# Side-chain edits to a minibinder against a DjlA N-terminal domain-containing protein

Target sequence: MSAERLLALLETPPAEPLPPDVRLWLRCGLERAVLNREPVAQALGLAGERGRADALAEVRFELRRRALLELGESLVPAGSIYAQTVAIAEARSGGRELTEHQGDLLELAARTAGIPADPRNLREILRACETPISNPVPDQRDAG

Starting binder sequence: DKSLEEIFEEIADEIIKEMLDFVKELIGEMSEEYLEKIKKILEIELEEIWEKIKNKYRNYRRR

Structure prediction before any mutation:
Amino acid sequence: MSAERLLALLETPPAEPLPPDVRLWLRCGLERAVLNREPVAQALGLAGERGRADALAEVRFELRRRALLELGESLVPAGSIYAQTVAIAEARSGGRELTEHQGDLLELAARTAGIPADPRNLREILRACETPISNPVPDQRDAG
Amino acid sequence: DKSLEEIFEEIADEIIKEMLDFVKELIGEMSEEYLEKIKKILEIELEEIWEKIKNKYRNYRRR
Repeated sequence: MSAERLLALLETPPAEPLPPDVRLWLRCGLERAVLNREPVAQALGLAGERGRADALAEVRFELRRRALLELGESLVPAGSIYAQTVAIAEARSGGRELTEHQGDLLELAARTAGIPADPRNLREILRACETPISNPVPDQRDAG
Repeated sequence: DKSLEEIFEEIADEIIKEMLDFVKELIGEMSEEYLEKIKKILEIELEEIWEKIKNKYRNYRRR
């Protein structure tokens, strides 16, 4: 929740107003930070015990996910998750020529949360965007 | 001694620094454009908060 708000803040173009819910979240958190003299990350729900670690990790994971999705699509346009995973793994190991843009995406993914060496973990990152795996348990889910 | 406004400005400056450091920790290197964007947004919201504080303090100046 707060991680999604922070990501939205970071993604909003400079000339574009913040989405209303992001602005409200920011205003409330900053107000708490001022009035209670508490750390701003805590006031925004991005810090504290579980909240801080989870928020940072979630934003880092999402930035990595977006970089890898774009990289995979760039390497294998309209390709399967499997084909894109293989291409990313080859790029990670240096066994594939990359355009400058593709290299930038690879570096971004590596800097934010790292690129898994295990193809299964890499595939799972890509899967989260394309579609949930056809999961026979449709509504409770966190499995996909 | 420091005025209420000076105290607020010090707190606001620290909050801006904390937030920029937090974002930098998150994504590493940021372009100056992103840094200025975040800073400007924070300043706008913090100014609004200052206006609220001034109104409350004016109404309850003596305690």

The target was a co-chaperone DjlA N-terminal domain-containing protein, possibly represented by a single domain. Its largely helical site combined nonpolar residues, including Leu9, Leu26, Leu30, Val34, Val40 and Leu56, with charged Arg23, Arg27, Glu31 and Arg60. The 63-residue binder, which served as the first lead, met this surface with two helices. All structures and outcomes below are computed predictions, untested by experiment.

## 1. I53L

Binder Ile53, in helix 2, grazed target Val34 and Leu35. With I53L applied, predicted binding stayed flat, and the edit was not kept. Leucine settled against target Leu35, and binder Ile27 gained contact with target Thr112. Either isomer apparently suited this nonpolar spot.

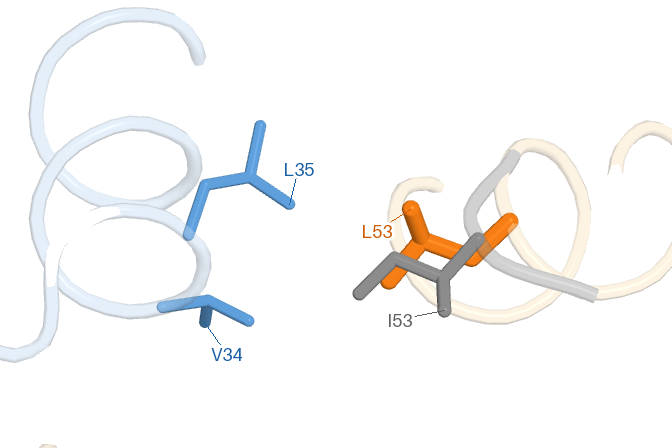
I53L near target Val34 and Leu35, with the old side chain gray, the new one orange and target residues blue. In every panel, a dashed line is a polar contact in that particular model; the description keeps to bonds found in a majority of the models.

## 2. I49E and K52R

In helix 2, binder Ile49 lay against target Leu30 and Glu31, while binder Lys52 formed a salt bridge with that glutamate. The double variant's predicted binding was judged worse than the current lead's, and it was dropped. No reliable pose emerged. A carboxylate between a leucine and another acid was a plausible cause, although the pairing left this open.

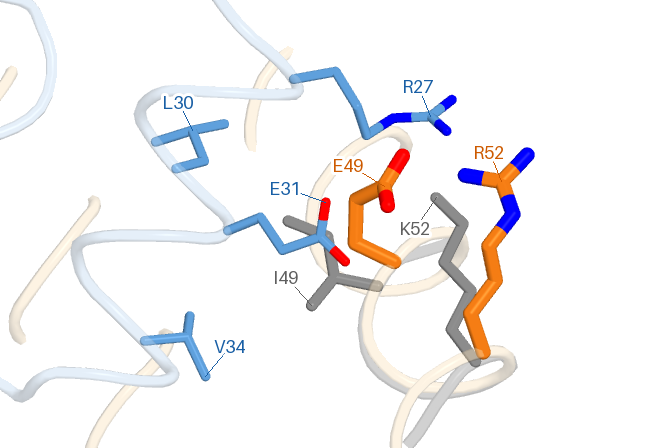
I49E and K52R superimposed on the earlier design's pose, with target Arg27, Leu30, Glu31 and Val34.

## 3. I11T and L46V

Binder Ile11, in helix 1, touched target Val34 and Arg37, and binder Leu46, in helix 2, touched target Leu30. Together the edits greatly weakened predicted binding and were discarded. The variant could not be placed confidently. Both edits removed nonpolar surface and introduced residues less suited to helices, so either could have been responsible.

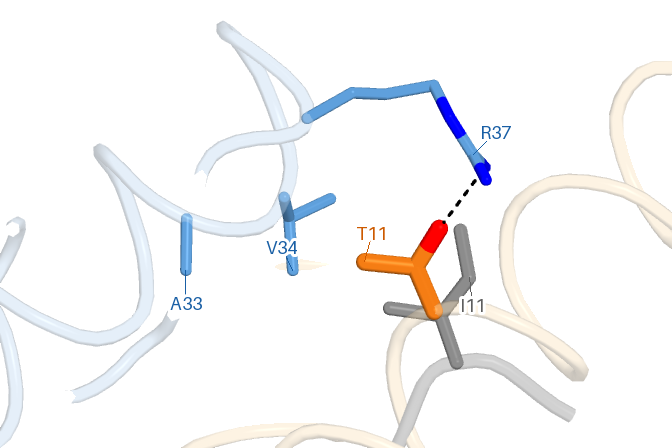
I11T with target Ala33, Val34 and Arg37.

## 4. L46E and E48K

Binder Leu46 rested on target Leu30, and binder Glu48, also in helix 2, on target Arg27. The binder carrying both edits fell far short of the current lead in predicted binding and was set aside. Its pose was uncertain. Glutamate may have buried a charge against the leucine, and lysine may have repelled the arginine.

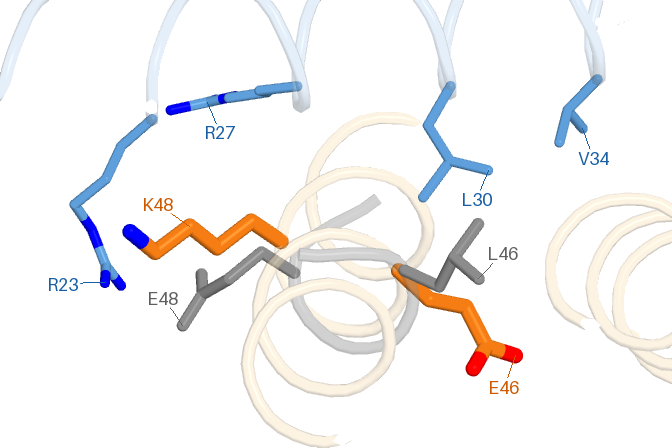
L46E and E48K with target Arg23, Arg27, Leu30 and Val34.

## 5. E18V

Binder Glu18, in helix 1, lay against target Val40 and hydrogen-bonded to its backbone. When E18V was applied, predicted binding went down, so glutamate stayed. Valine made no lasting contact, and binder Ile15 lost target Val34, among other shifts. The short nonpolar side chain probably could replace neither the reach nor the hydrogen bond of glutamate.

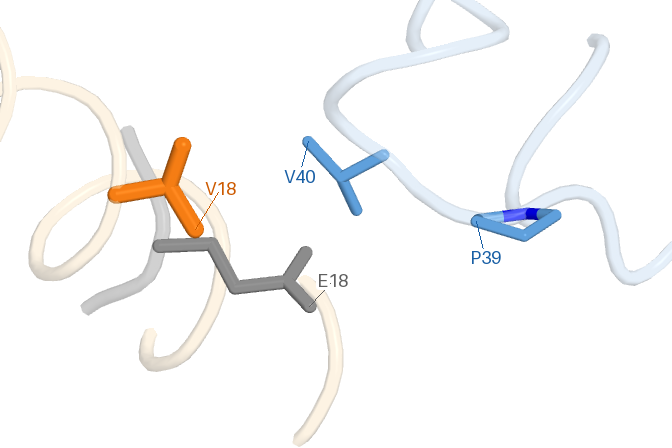
E18V with target Pro39 and Val40.

## 6. I27D

Binder Ile27, in helix 1, brushed target Leu63 and Arg111. Against the current lead, the I27D variant was predicted to bind less well and was not retained. Aspartate only skimmed target Leu108. Such light contacts explained little, though a charge may have been unwelcome among these leucines.

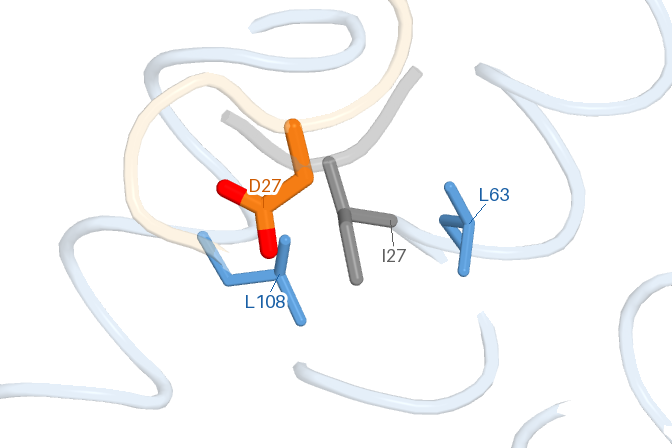
I27D with target Leu63 and Leu108.

## 7. I38V

Binder Ile38, in helix 2, contacted target Leu9. I38V left predicted binding essentially as it was, and the lead stood. Valine merely grazed target Leu10, and binder Tyr34 lost its hydrogen bond to that residue's backbone. Binder Glu48 gained a salt bridge with target Arg23, so losses and gains may have balanced.

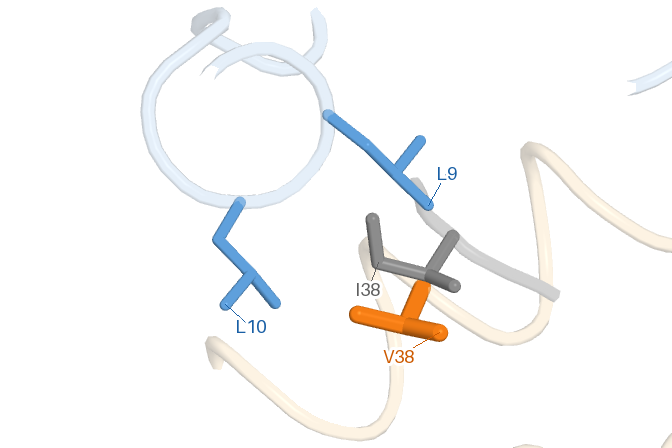
I38V with target Leu9 and Leu10.

## 8. M19I and L26F

In helix 1, binder Met19 touched target Val40 and Leu44, and binder Leu26 sat among target Leu6, Leu56 and Val59. With both edits, the binder badly underperformed the current lead in predicted binding and was dropped. No dependable pose was found. Both replacements remained hydrophobic, which suggested a problem of shape: branching near the backbone at 19, a bulky ring at 26, or both.

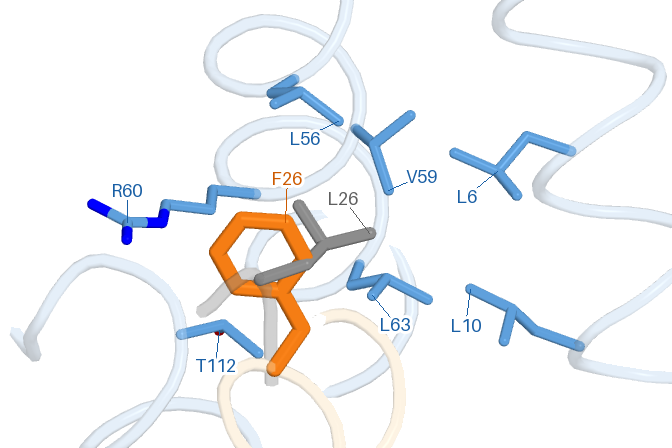
L26F with target Leu6, Leu56, Val59 and Leu63.

## 9. E14D and L46I

Binder Glu14, in helix 1, lightly touched target Arg37, while binder Leu46 met target Leu30. With the pair applied, predicted binding dropped steeply, and neither edit was kept. The pose was unresolved. Valine, glutamate and isoleucine at 46 had now each accompanied a large loss, suggesting a need for leucine's shape, although none was tried alone.

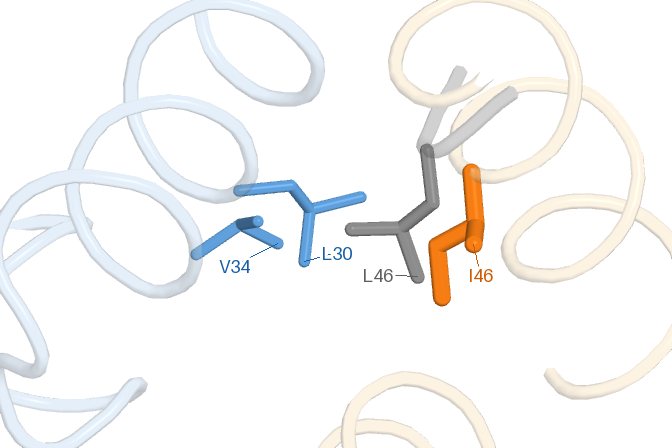
L46I with target Leu30 and Val34.

## 10. L42W

Binder Leu42, in helix 2, nestled against target Leu26 and Leu30. The L42W variant's predicted binding was judged far worse than the current lead's, and leucine was retained. The complex could not be modelled reliably. The indole ring was probably too large for this space between the target's leucines.

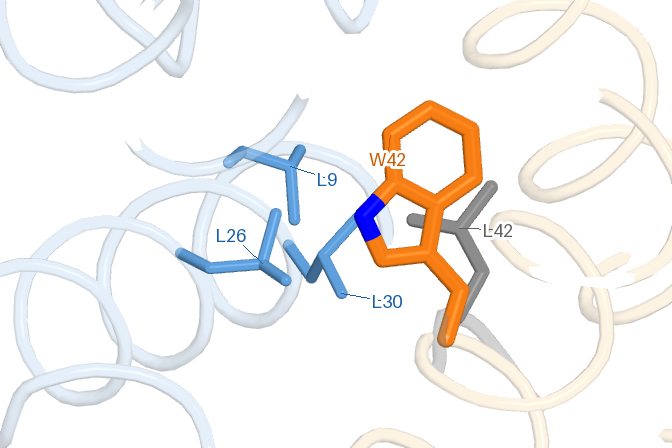
L42W superimposed on the earlier design's pose, with target Leu9, Leu26 and Leu30.

## 11. K52R

Binder Lys52 formed a salt bridge with target Glu31. K52R alone made no appreciable difference to predicted binding and was not adopted. Arginine preserved the bridge, so either cation seemed adequate. This pointed to I49E as the likely liability in trial 2.

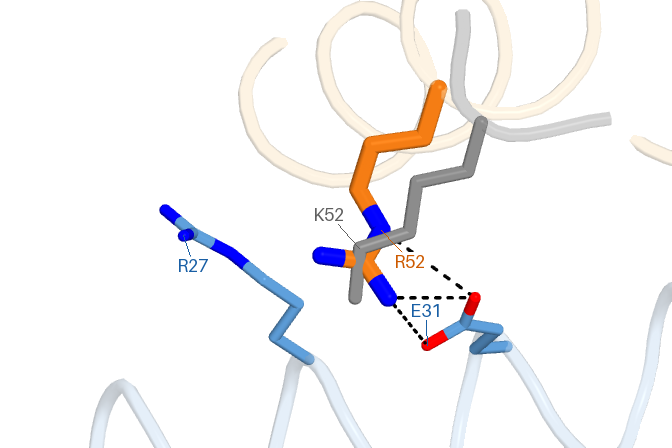
K52R with target Arg27 and Glu31.

## 12. F8L and K52Q

Binder Phe8, in helix 1, leaned on target Val34, and binder Lys52 paired with target Glu31. The binder carrying both edits trailed the current lead in predicted binding and was discarded. Its placement was uncertain. Leucine offered less surface and neutral glutamine could not form a salt bridge, but these costs could not be separated.

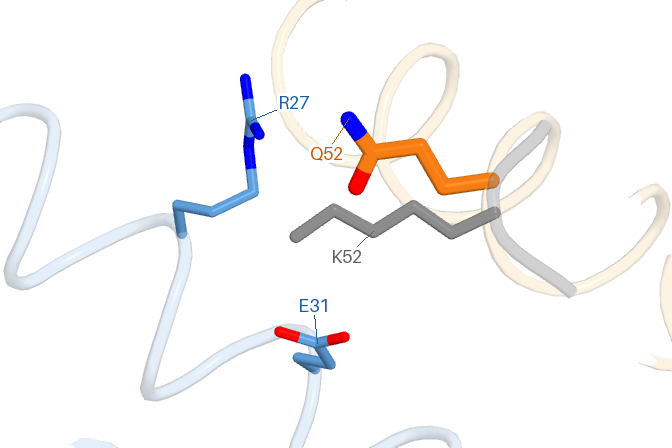
K52Q superimposed on the earlier design's pose, with target Arg27 and Glu31.

## 13. E14S and I49F

Binder Glu14 skimmed target Arg37, and binder Ile49 contacted target Leu30 and Glu31. When both edits were applied, predicted binding fell sharply, and the lead was unchanged. No convincing pose resulted. Phenylalanine may have crowded a spot suited to a medium-sized aliphatic residue. However, both shorter replacements for Glu14 had appeared in large losses, so that position could also have mattered.

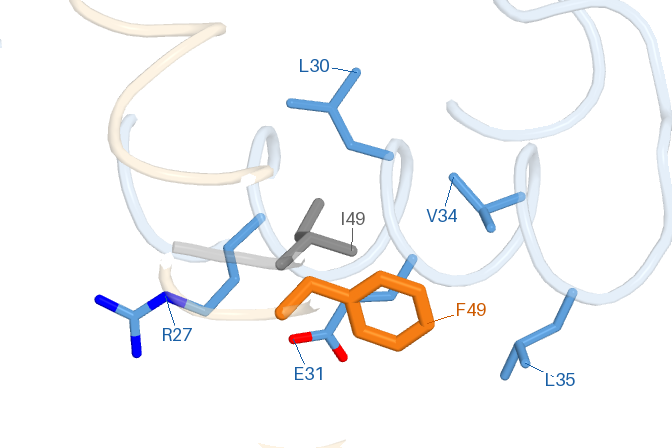
I49F with target Arg27, Leu30, Glu31, Val34 and Leu35.

## 14. E48I

Binder Glu48 lay against target Arg27 without a salt bridge. The E48I variant's predicted binding was judged better, and it became the current lead. Isoleucine kept that contact, perhaps suiting the arginine's hydrocarbon stem while binder Glu45 paired with its charge. Binder Ile15 and Lys37 lost some contacts, so the contacts alone did not explain the gain.

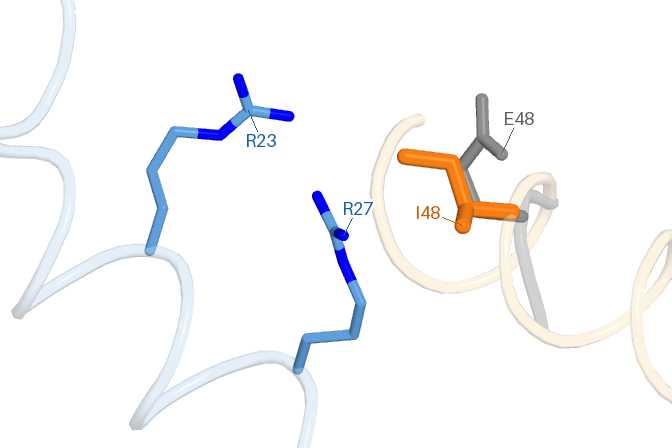
E48I with target Arg23 and Arg27.

## 15. M19F and I38Y

Binder Met19 touched target Val40 and Leu44, and binder Ile38 touched target Leu9. Together the edits strengthened predicted binding, and both were carried forward. Phe19 kept methionine's partners and also reached target Leu9, which Tyr38 contacted too. Binder Tyr34 shifted from target Leu10 to Pro14. The rings may have filled the space around target Leu9 more completely, though neither could be credited individually.

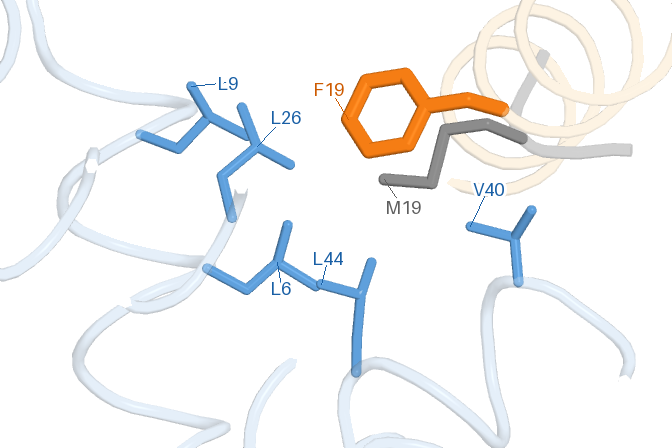
M19F with target Leu6, Leu9, Leu26, Val40 and Leu44.

## 16. F22L and I41V

Binder Phe22, in helix 1, contacted target Leu6, Ala41, Leu46 and Leu56, while binder Ile41, in helix 2, touched target Leu18. The binder carrying both edits outperformed the current lead in predicted binding and replaced it. Leu22 retained only target Leu56, Val41 kept target Leu18, and binder Glu25 gained a salt bridge with target Arg60. Smaller side chains may have let the helices settle after the addition of Phe19 and Tyr38, but neither edit was isolated.

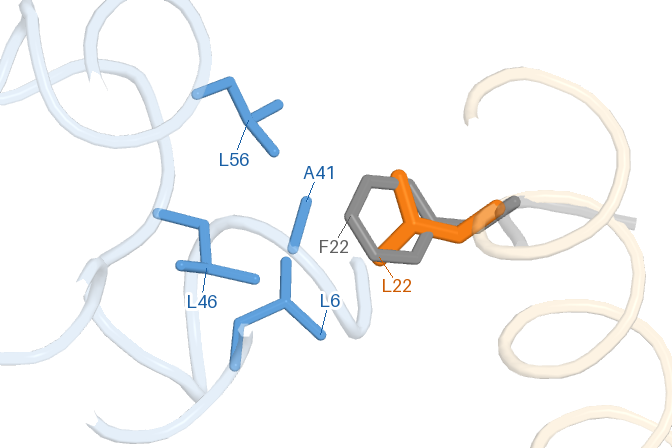
F22L with target Leu6, Ala41, Leu46 and Leu56.

## 17. I53L

In the current lead, binder Ile53 rested against target Leu35. With I53L applied to this background, predicted binding held level, and isoleucine stayed. Leucine made the same contact, again suggesting that the isomers were interchangeable here.

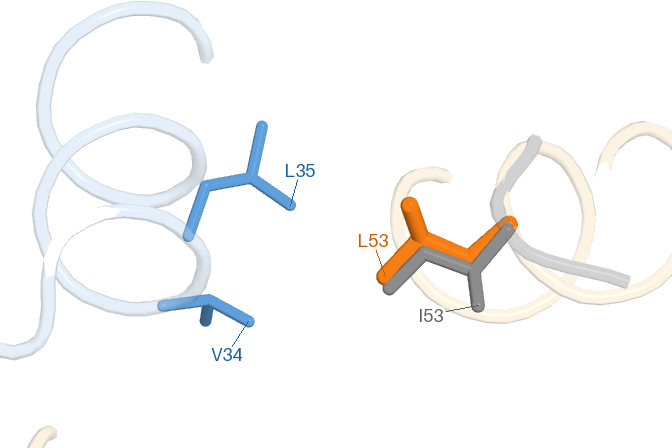
I53L with target Val34 and Leu35.

## 18. I11G and Y38V

Binder Ile11 touched target Val34 and Arg37, while binder Tyr38 lay against target Leu9 and hydrogen-bonded to its backbone. The double variant was predicted to bind more weakly than the current lead and was dropped. Neither new residue held a contact, and glycine may also have loosened helix 1. Valine had been tolerated at 38 in trial 7, but here it replaced tyrosine, so both edits could have contributed.

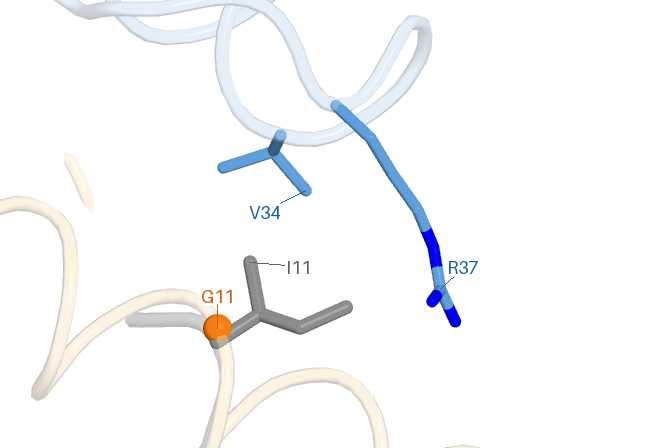
I11G with target Val34 and Arg37.

## 19. M30H and Y34D

Binder Met30, in the connecting loop, had no persistent target contact, and binder Tyr34, in helix 2, rested on target Pro14. The pair weakened predicted binding and was not kept. His30 likewise made no lasting contact, and Asp34 only brushed the proline. Loss of the ring against proline was a likely cause, although an effect on the loop remained possible.

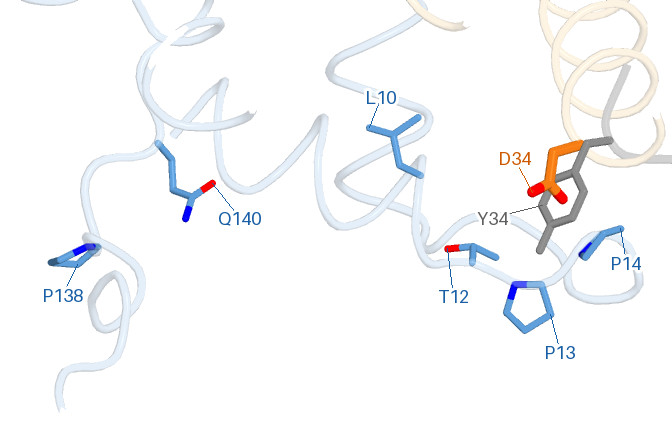
Y34D with target Leu10, Thr12, Pro13 and Pro14.

## Final design and the target's preferences

The best design came from trial 16 and carried M19F, F22L, I38Y, I41V and E48I. It was predicted to bind far better than the starting binder, with a confidently modelled interface.

Final binder sequence: DKSLEEIFEEIADEIIKEFLDLVKELIGEMSEEYLEKYKKVLEIELEIIWEKIKNKYRNYRRR

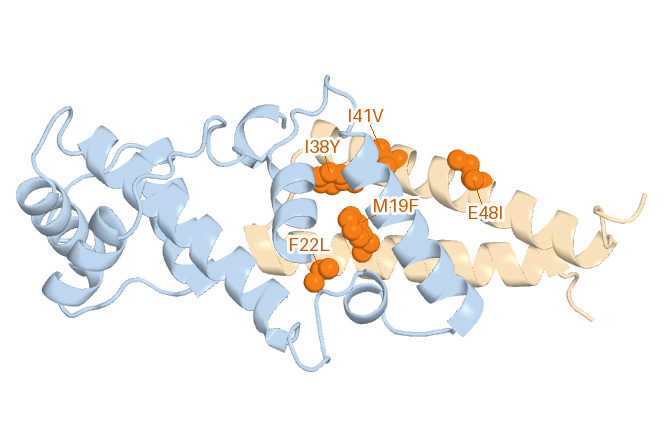
The final complex, with the target pale blue, the binder pale orange and side chains that differ from the start shown as orange spheres.

The predictions favored medium-sized aliphatic residues around target Leu30, supplied by binder Leu42, Leu46 and Ile49. Binder Phe8, Ile11 and Ile15 covered target Val34, and binder Leu22 and Leu26 met target Leu56. Aromatic residues at binder positions 19 and 38 were favored as a pair around target Leu9, followed by the smaller Leu22 and Val41 together. Isoleucine was preferred to glutamate at binder position 48, beside target Arg27, while position 53 accepted isoleucine or leucine.

The favored polar contacts joined binder Glu18 to the backbone of target Val40, binder Glu25 to target Arg60, binder Glu45 to target Arg23 and Arg27, and lysine or arginine at binder position 52 to target Glu31. Binder Lys37 hydrogen-bonded to the backbone of the target loop around Pro13.

Among single binder edits, the predictions most disfavored tryptophan at 42, and also valine at 18 and aspartate at 27. Less certainly, because the edits came in pairs, they argued against replacing binder Leu46, shrinking residues 11, 14 or 34, placing an acid at 49, or putting an aromatic ring at 26 or 49.